The target was the delta subunit of a bacterial pyruvate ferredoxin oxidoreductase.

Target sequence: MYYVAKVDQEKCATYNCRQCTLFCPEANTLMFDEDKNAAYVVEDRCKGCALCVYVCSDLLKRDCITMEMVT

Starting minibinder sequence: HFNKKKKFLKILFLLMIAVMKIIKKYLKDSKKREEVLKKIAKEHKKAHRIIDKAKSAKEAKRAIRKAAKNIAKILKSFGAKDYKEVINFAKNQ

The two are predicted to dock like this:
Amino acid sequence: MYYVAKVDQEKCATYNCRQCTLFCPEANTLMFDEDKNAAYVVEDRCKGCALCVYVCSDLLKRDCITMEMVT
Amino acid sequence: HFNKKKKFLKILFLLMIAVMKIIKKYLKDSKKREEVLKKIAKEHKKAHRIIDKAKSAKEAKRAIRKAAKNIAKILKSFGAKDYKEVINFAKNQ
Repeated sequence: MYYVAKVDQEKCATYNCRQCTLFCPEANTLMFDEDKNAAYVVEDRCKGCALCVYVCSDLLKRDCITMEMVT
Repeated sequence: HFNKKKKFLKILFLLMIAVMKIIKKYLKDSKKREEVLKKIAKEHKKAHRIIDKAKSAKEAKRAIRKAAKNIAKILKSFGAKDYKEVINFAKNQ
């Protein structure tokens, strides 16, 4: 049981924002999809630290990223 | 072998939470928050990489303290008043 970040890409695309991709410490994990104009997570690389959620929701108030449990 | 790097990665994570709380408290402008976060992300990634590859607890502690010092300077340059709390957090670990 562990948690991974998930991006609501439809919502994310409305902000033209890449801030979460700059803050994720894991290489090639939280990335930006140019075609969708939104971030996405490579789930098997995500370590569940939730810093991206804090940046997106708590600091920027955009609420595009949530932590979801994997079983 | 260095089997306590998970402890120091958690300490780095707690440092970042402390940093973000200072940003939230003192830097209200969204554009300023984005600017400061870009600079802090650079220091965070650097420290994380060093700790992940660290060969000793001493090496990991040094990385956290250096990151704290650099981040405190960044926070000071943006006008955050409690920037020294970052250094104190790292010192007490």

However plausible they appear, the structures and binding effects reported here were computed, not measured.

## Step 1: Position 37

The edit L37→D was predicted to worsen affinity. On the binder's second helix, L37 had packed against target F23 and L59, whereas the aspartate variant could not be placed reliably. Burying a carboxylate among hydrophobic side chains is costly, which probably explains the loss. The starting sequence remained the working design.

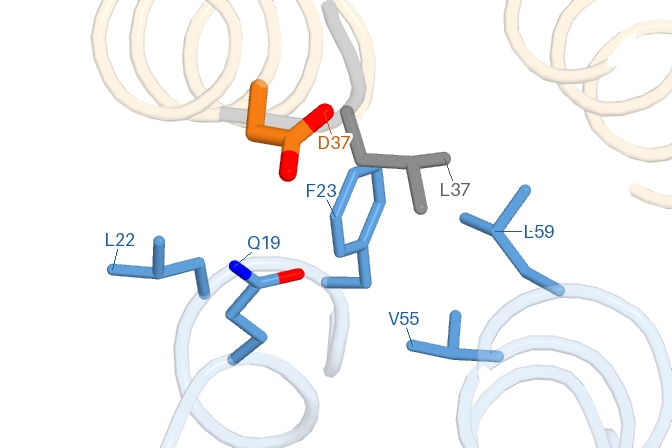
L37→D near target F23 and L59, with the old side chain in gray, the new in orange and target residues in blue. Each close-up shows one of several predicted models, with close polar atoms joined by dashes; the description keeps to bonds found in a majority of the models.

## Step 2: Position 30

S30→D registered as a gain in predicted affinity and was carried forward. The serine, also on the second helix, had only grazed target L60. Aspartate formed a hydrogen bond with target Q19 and a salt bridge with R62. These polar links apparently outweighed the packing lost on the first helix, between binder F13 and target C49 and between binder M20 and target L51 and V55.

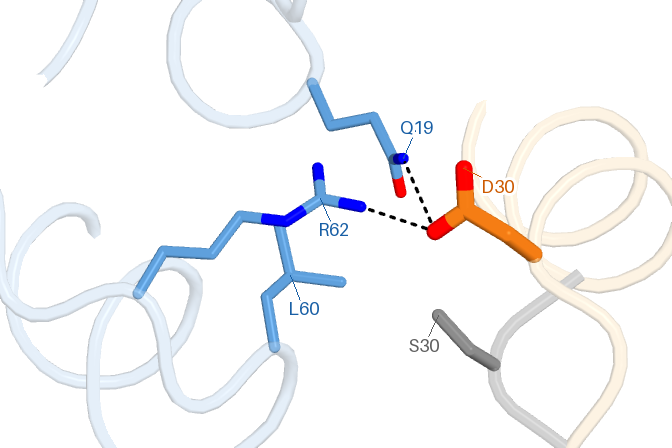
S30→D with target Q19, L60 and R62.

## Step 3: Position 37

Introducing L37→T gave looser predicted binding, and leucine was kept. Threonine still touched target F23 but no longer reached L59. Binder F13 and M20 recovered some packing, but D30 lost its salt bridge to target R62, and E34 and K45 also lost contacts. A short, partly polar side chain seemed unable to span this hydrophobic patch.

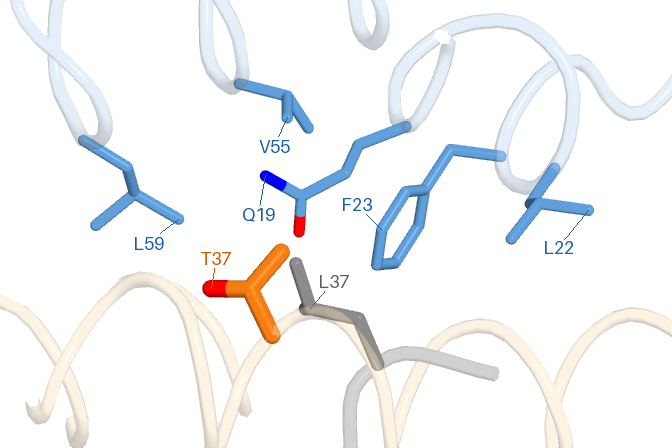
L37→T with target F23, V55 and L59.

## Step 4: Position 44

In silico, H44→K raised affinity, and it entered the working design. Further along the second helix, histidine had hydrogen-bonded to the backbone of target F23 and packed against P25. Lysine bonded instead to the backbone of L22, and the binder shifted.

Binder F13 gained packing with target P25 and C49, and binder M16 moved from target L51 to F23. Binder I17 left target Y54, while binder K24 moved clear of the like-charged target K61. The benefit may have come from this rearrangement as much as from the new bond.

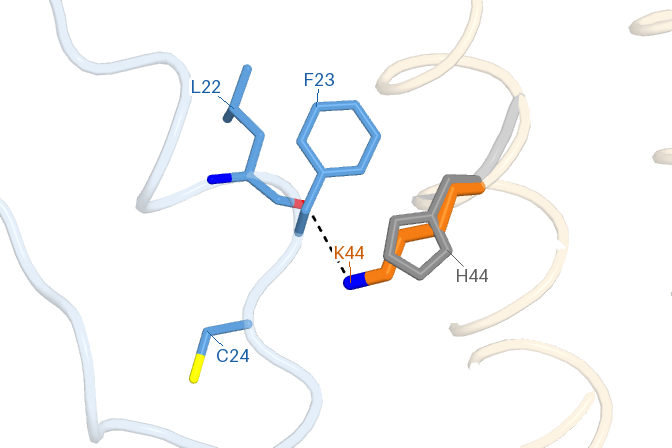
H44→K with target L22, F23 and C24, the old binder laid onto the new pose.

## Step 5: Positions 30, 37 and 44

D30→V/L37→F/K44→V was predicted to bind far more loosely than the working design and was set aside. No dependable placement emerged. By this stage D30 only brushed target L59, L60 and K61, but L37 packed against F23, L59 and L60, and K44 held the L22 backbone. Phenylalanine may have crowded the leucine's site, and valine lacks lysine's side-chain donor, although the effects could not be separated.

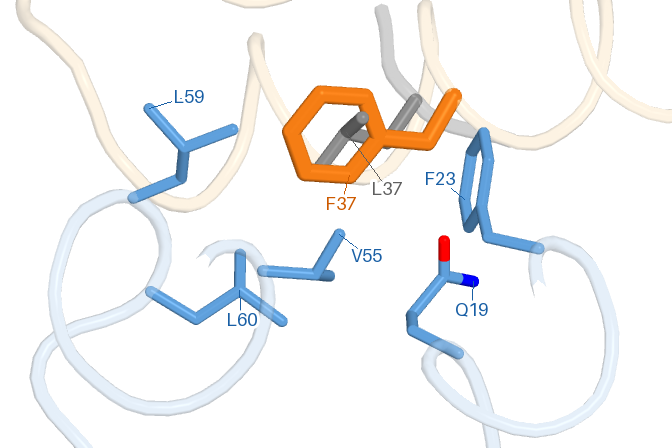
L37→F with target F23, L59 and L60.

## Step 6: Position 52

With D52→K, predicted affinity was essentially maintained, and the edit was not adopted. Neither side chain at this second-helix position made lasting contact with the target, which probably explains why the charge reversal mattered so little.

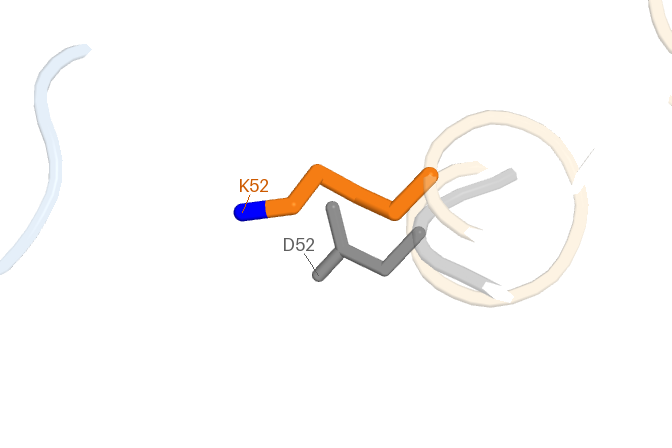
D52→K, with no target residue close enough to be drawn.

## Step 7: Position 45

K45→Q appeared neutral for predicted affinity, leaving the working design unchanged. Lysine had no persistent partner in this pose, and glutamine merely grazed target L22. Binder E34 lost a backbone hydrogen bond to target Q19, without evident cost. Position 45 seemed to lie at the margin of the interface.

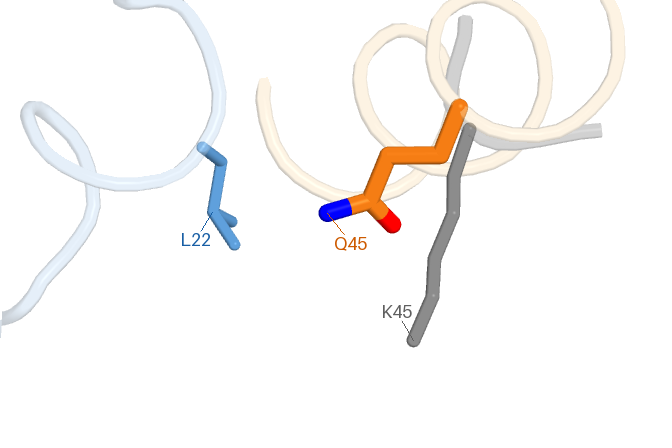
K45→Q beside target L22.

## Step 8: Position 4

When K4→G was introduced, modelled binding held steady, and lysine was retained. This residue lay in a loop near the binder's N-terminus and had no stable target contact in either form, so removing its side chain took nothing from the interface.

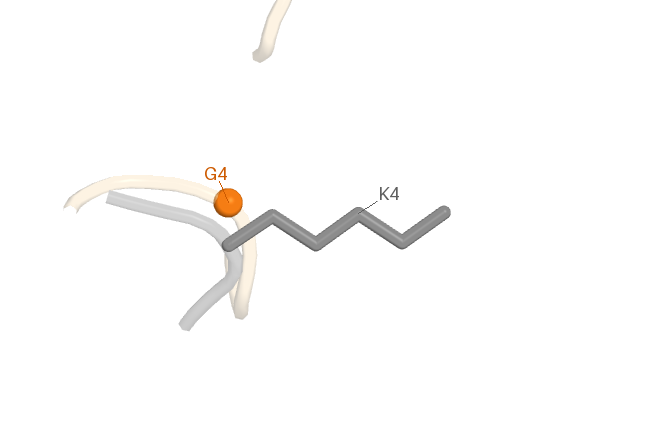
K4→G, with no target residue near enough to be shown.

## Step 9: Positions 24, 33 and 41

K24→R/R33→K/A41→V sharply lowered computed affinity and was rejected. The variant had no well-defined position on the target. Binder K24 had paired with target D58 and packed against Y54 and L59, R33 had hydrogen-bonded to the D58 and L59 backbone, and A41 had sat against L22 and F23. Both charges were preserved, so shape was the likelier problem. Lysine cannot reproduce arginine's spread of donors, and valine needs more room than alanine, but no edit was tested alone.

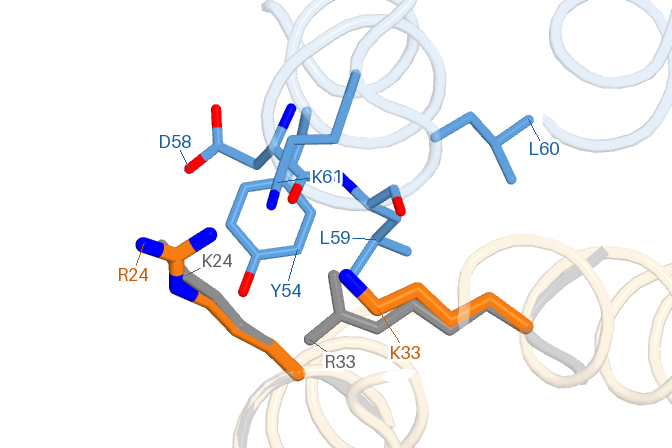
R33→K and K24→R near target Y54, D58 and L59, laid onto the earlier design's pose.

## Step 10: Positions 34, 37 and 41

Modelling put E34→W/L37→M/A41→H well below the working design in affinity, and it went no further. No convincing complex was obtained. Binder E34 had engaged target Q19 and formed a salt bridge with R62, which tryptophan cannot do. Methionine changed the shape presented to target F23, and histidine put a ring where alanine had fitted against L22 and F23. Lost charge pairing and crowding were both plausible causes.

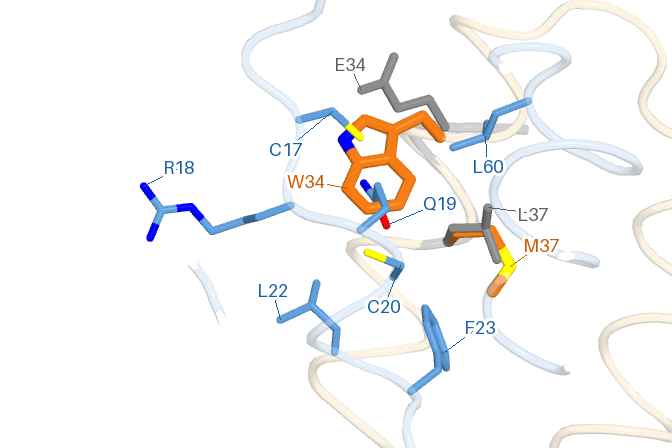
E34→W and L37→M near target Q19, F23 and L60, laid onto the earlier design's pose.

## Step 11: Position 44

For K44→E, predicted affinity fell steeply, so lysine stayed. The variant could not be positioned with any certainty. Lysine had bonded to the target L22 backbone, presumably through its carbonyl oxygen, and the earlier histidine could likewise donate a hydrogen bond. Glutamate offers only acceptors and would probably be repelled by such oxygens.

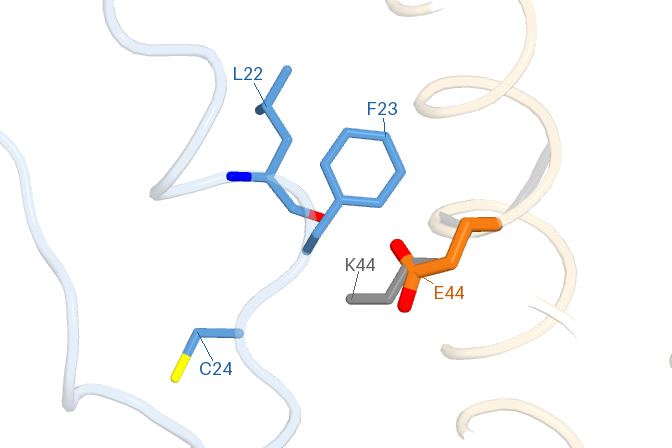
K44→E near target L22, F23 and C24, laid onto the earlier design's pose.

## Step 12: Positions 13, 30, 37 and 38

F13→Y/D30→I/L37→V/K38→R brought a large predicted loss of affinity and was discarded. Tyrosine added a hydrogen bond to the target C49 backbone but gave up P25. Isoleucine packed against target L60 and K61, and arginine, like the lysine before it, only skimmed Q19. Valine kept target F23 but lost L59 and L60, while binder M20 and K24 lost packing with target L51 and Y54, respectively. The shortened residue 37 echoed the threonine result, making it a reasonable but unproven suspect.

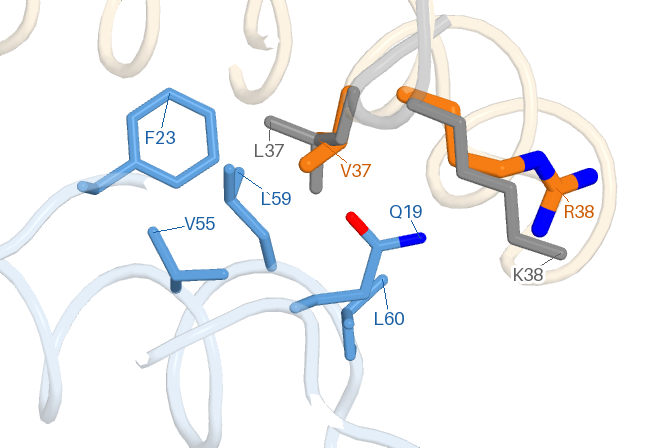
L37→V and K38→R with target Q19, F23, L59 and L60.

## Step 13: Position 34

Introducing E34→F loosened predicted binding, and glutamate was kept. Phenylalanine exchanged the links to target Q19 and R62 for packing against R18 and L22, and the binder moved. Its I17, M20 and K21 gained contacts, but F13 left target P25 and C49, and M20 left target L51. The new nonpolar contacts apparently did not repay the loss of the polar anchor and the original fit.

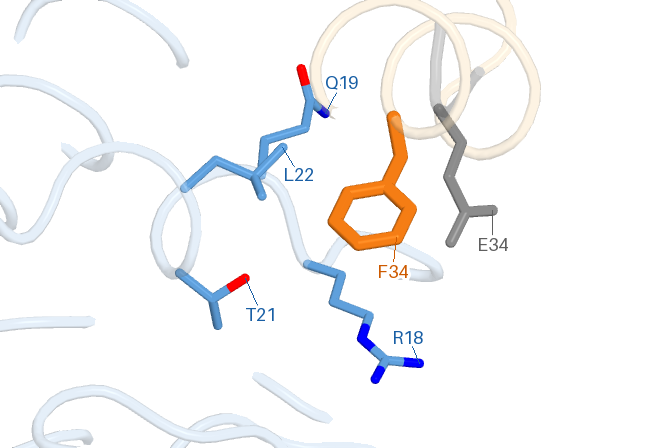
E34→F with target R18, Q19 and L22, the old binder laid onto the new pose.

## Step 14: Positions 24, 30, 34 and 41

In silico, K24→V/D30→T/E34→K/A41→N greatly reduced affinity, and the working design stood. The binder found no reliable orientation. Valine removed the charge that had paired with target D58, and lysine put a positive charge where E34 had met target R62. Threonine replaced a lightly engaged residue, while asparagine brought a larger, polar group to target L22 and F23. Losing both salt bridges offered a plausible explanation, though the individual costs were unknown.

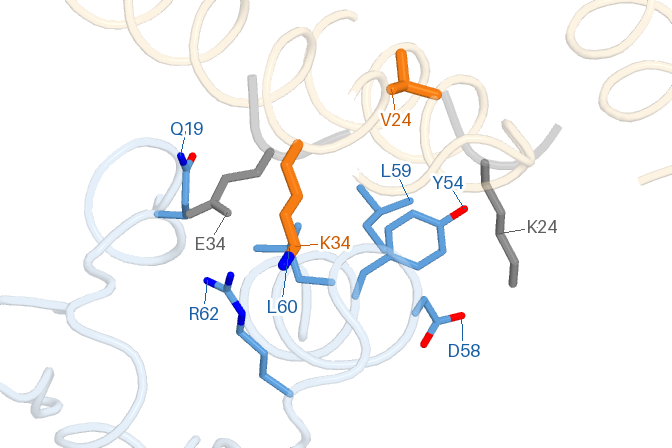
K24→V and E34→K near target D58, Q19 and R62, laid onto the earlier design's pose.

## Step 15: Positions 18, 34 and 45

A18→I/E34→D/K45→Q was predicted to bind more tightly than the working design and replaced it. Aspartate preserved the salt bridge to target R62 and the backbone hydrogen bond with Q19, and added a further hydrogen bond to Q19. Its packing moved from Q19 to L60. Binder residue 18 had no regular target contact before or after, and Q45, which only brushed target L22, had been neutral alone. The shorter acid was therefore the likeliest contributor, although it was not isolated.

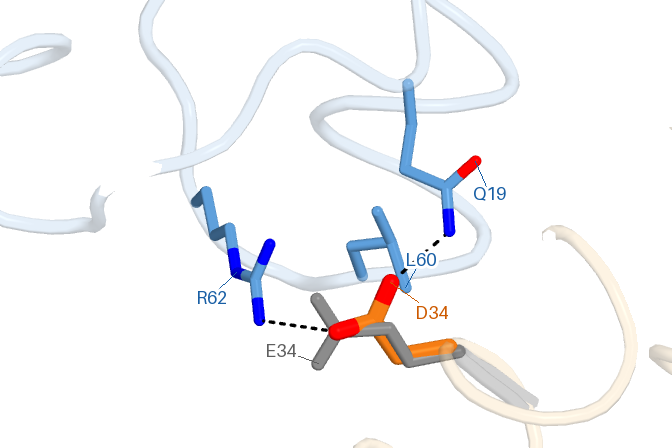
E34→D with target Q19, L60 and R62.

## Step 16: Position 16

With M16→R, predicted affinity worsened markedly, and methionine was retained. From the first helix, M16 had packed against target F23, whereas the arginine variant yielded no trustworthy complex. The charged group was probably hard to accommodate on this hydrophobic surface.

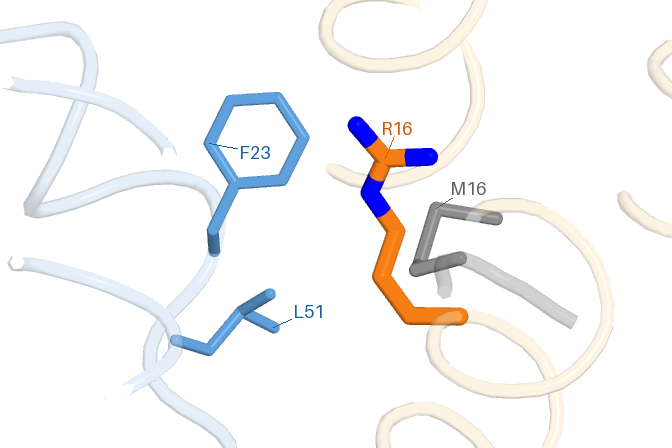
M16→R near target F23 and L51.

## Step 17: Position 24

K24→D registered as a large loss in predicted affinity and was not kept. Lysine, on the first helix, had formed a salt bridge with target D58 while packing against L59. With aspartate, the binder's placement became uncertain. The edit presumably turned attraction into repulsion and also removed the long aliphatic stem that lay against the leucine.

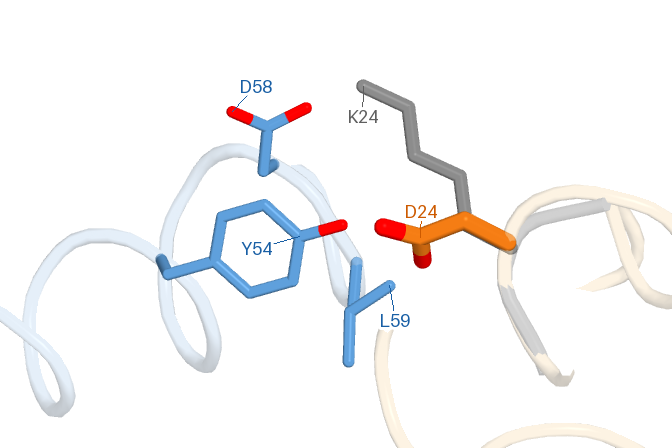
K24→D near target Y54, D58 and L59, laid onto the earlier design's pose.

## Step 18: Positions 7, 30, 84 and 85

Introducing K7→E/D30→L/K84→E/E85→K tightened predicted binding, and all four edits were carried forward. Leucine packed against target L60 and K61, which aspartate had only grazed, and binder R33 no longer lay close to the like-charged K61. The other edits, on the first and fourth helices, made no sustained target contact, although indirect effects remained possible.

The aspartate's early links to target Q19 and R62 had already lapsed, so a nonpolar residue may have suited position 30 better in this pose. Isoleucine had made similar contacts in the unfavorable combination of step 12, however, so that packing alone did not ensure a gain.

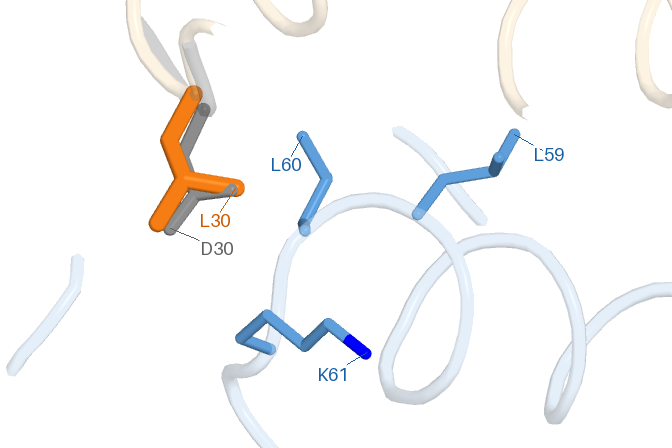
D30→L with target L59, L60 and K61.

## Step 19: Positions 16, 33, 38 and 41

M16→H/R33→F/K38→Q/A41→I greatly lowered computed affinity and was rejected. No credible binding arrangement was found. Histidine made the contact with target F23 more polar, phenylalanine could not supply arginine's bonds to the target D58 and L59 backbone, and isoleucine added bulk against target L22 and F23. Binder K38 had scarcely touched target Q19, making its edit the least obvious cause, but responsibility could not be assigned.

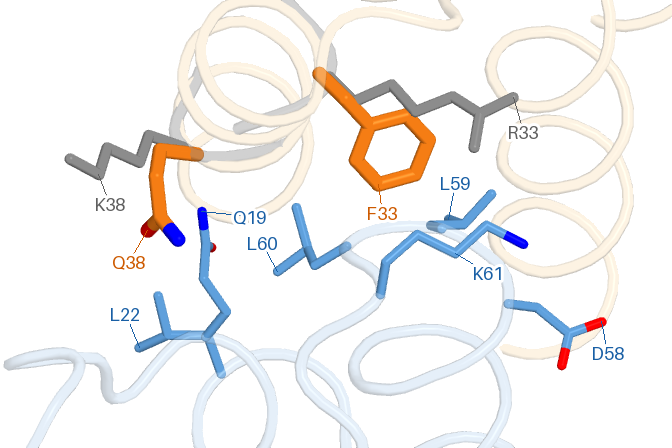
R33→F and K38→Q near target Q19, D58 and L59, laid onto the earlier design's pose.

## The resulting design and the target's preferences

The best design was that of step 18, which carried K7→E/A18→I/S30→L/E34→D/H44→K/K45→Q/K84→E/E85→K relative to the start. It was predicted to bind far better than the starting sequence, with a confidently modelled interface.

Final sequence: HFNKKKEFLKILFLLMIIVMKIIKKYLKDLKKRDEVLKKIAKEKQKAHRIIDKAKSAKEAKRAIRKAAKNIAKILKSFGAKDYEKVINFAKNQ

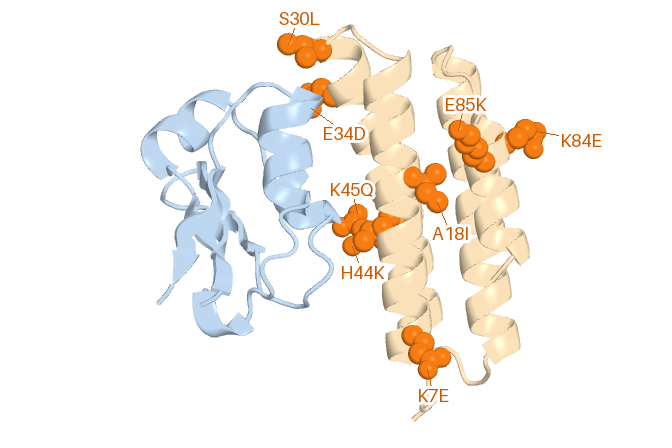
The final complex, with the target in pale blue, the binder in pale orange and side chains that differ from the start as orange spheres.

The predictions favored a hydrophobic center built around target F23 and L59. Binder M16, M20, L37, I40 and A41 all met F23, with M20 also reaching target L51, Y54, V55 and L59. Binder F13 covered target P25, C49 and L51 on one side, and L30 covered L60 and K61 on the other. Leucine was preferred at position 37, and alanine at 41, although larger residues there were tried only in combinations.

Around this center, the models favored a lysine at binder position 24 for target D58 and an acid at 34, probably best as aspartate, for target Q19 and R62. Hydrogen-bond donors served the target's backbone, with binder R33 facing D58 and L59 and binder K44 facing L22. Positions 4, 45 and 52 tolerated the edits tried. The changes to avoid, on these predictions, were a charge at 16 or 37, a shorter side chain at 37, an acid at 24 or 44, an aromatic ring at 34 and, more tentatively, added bulk at 41.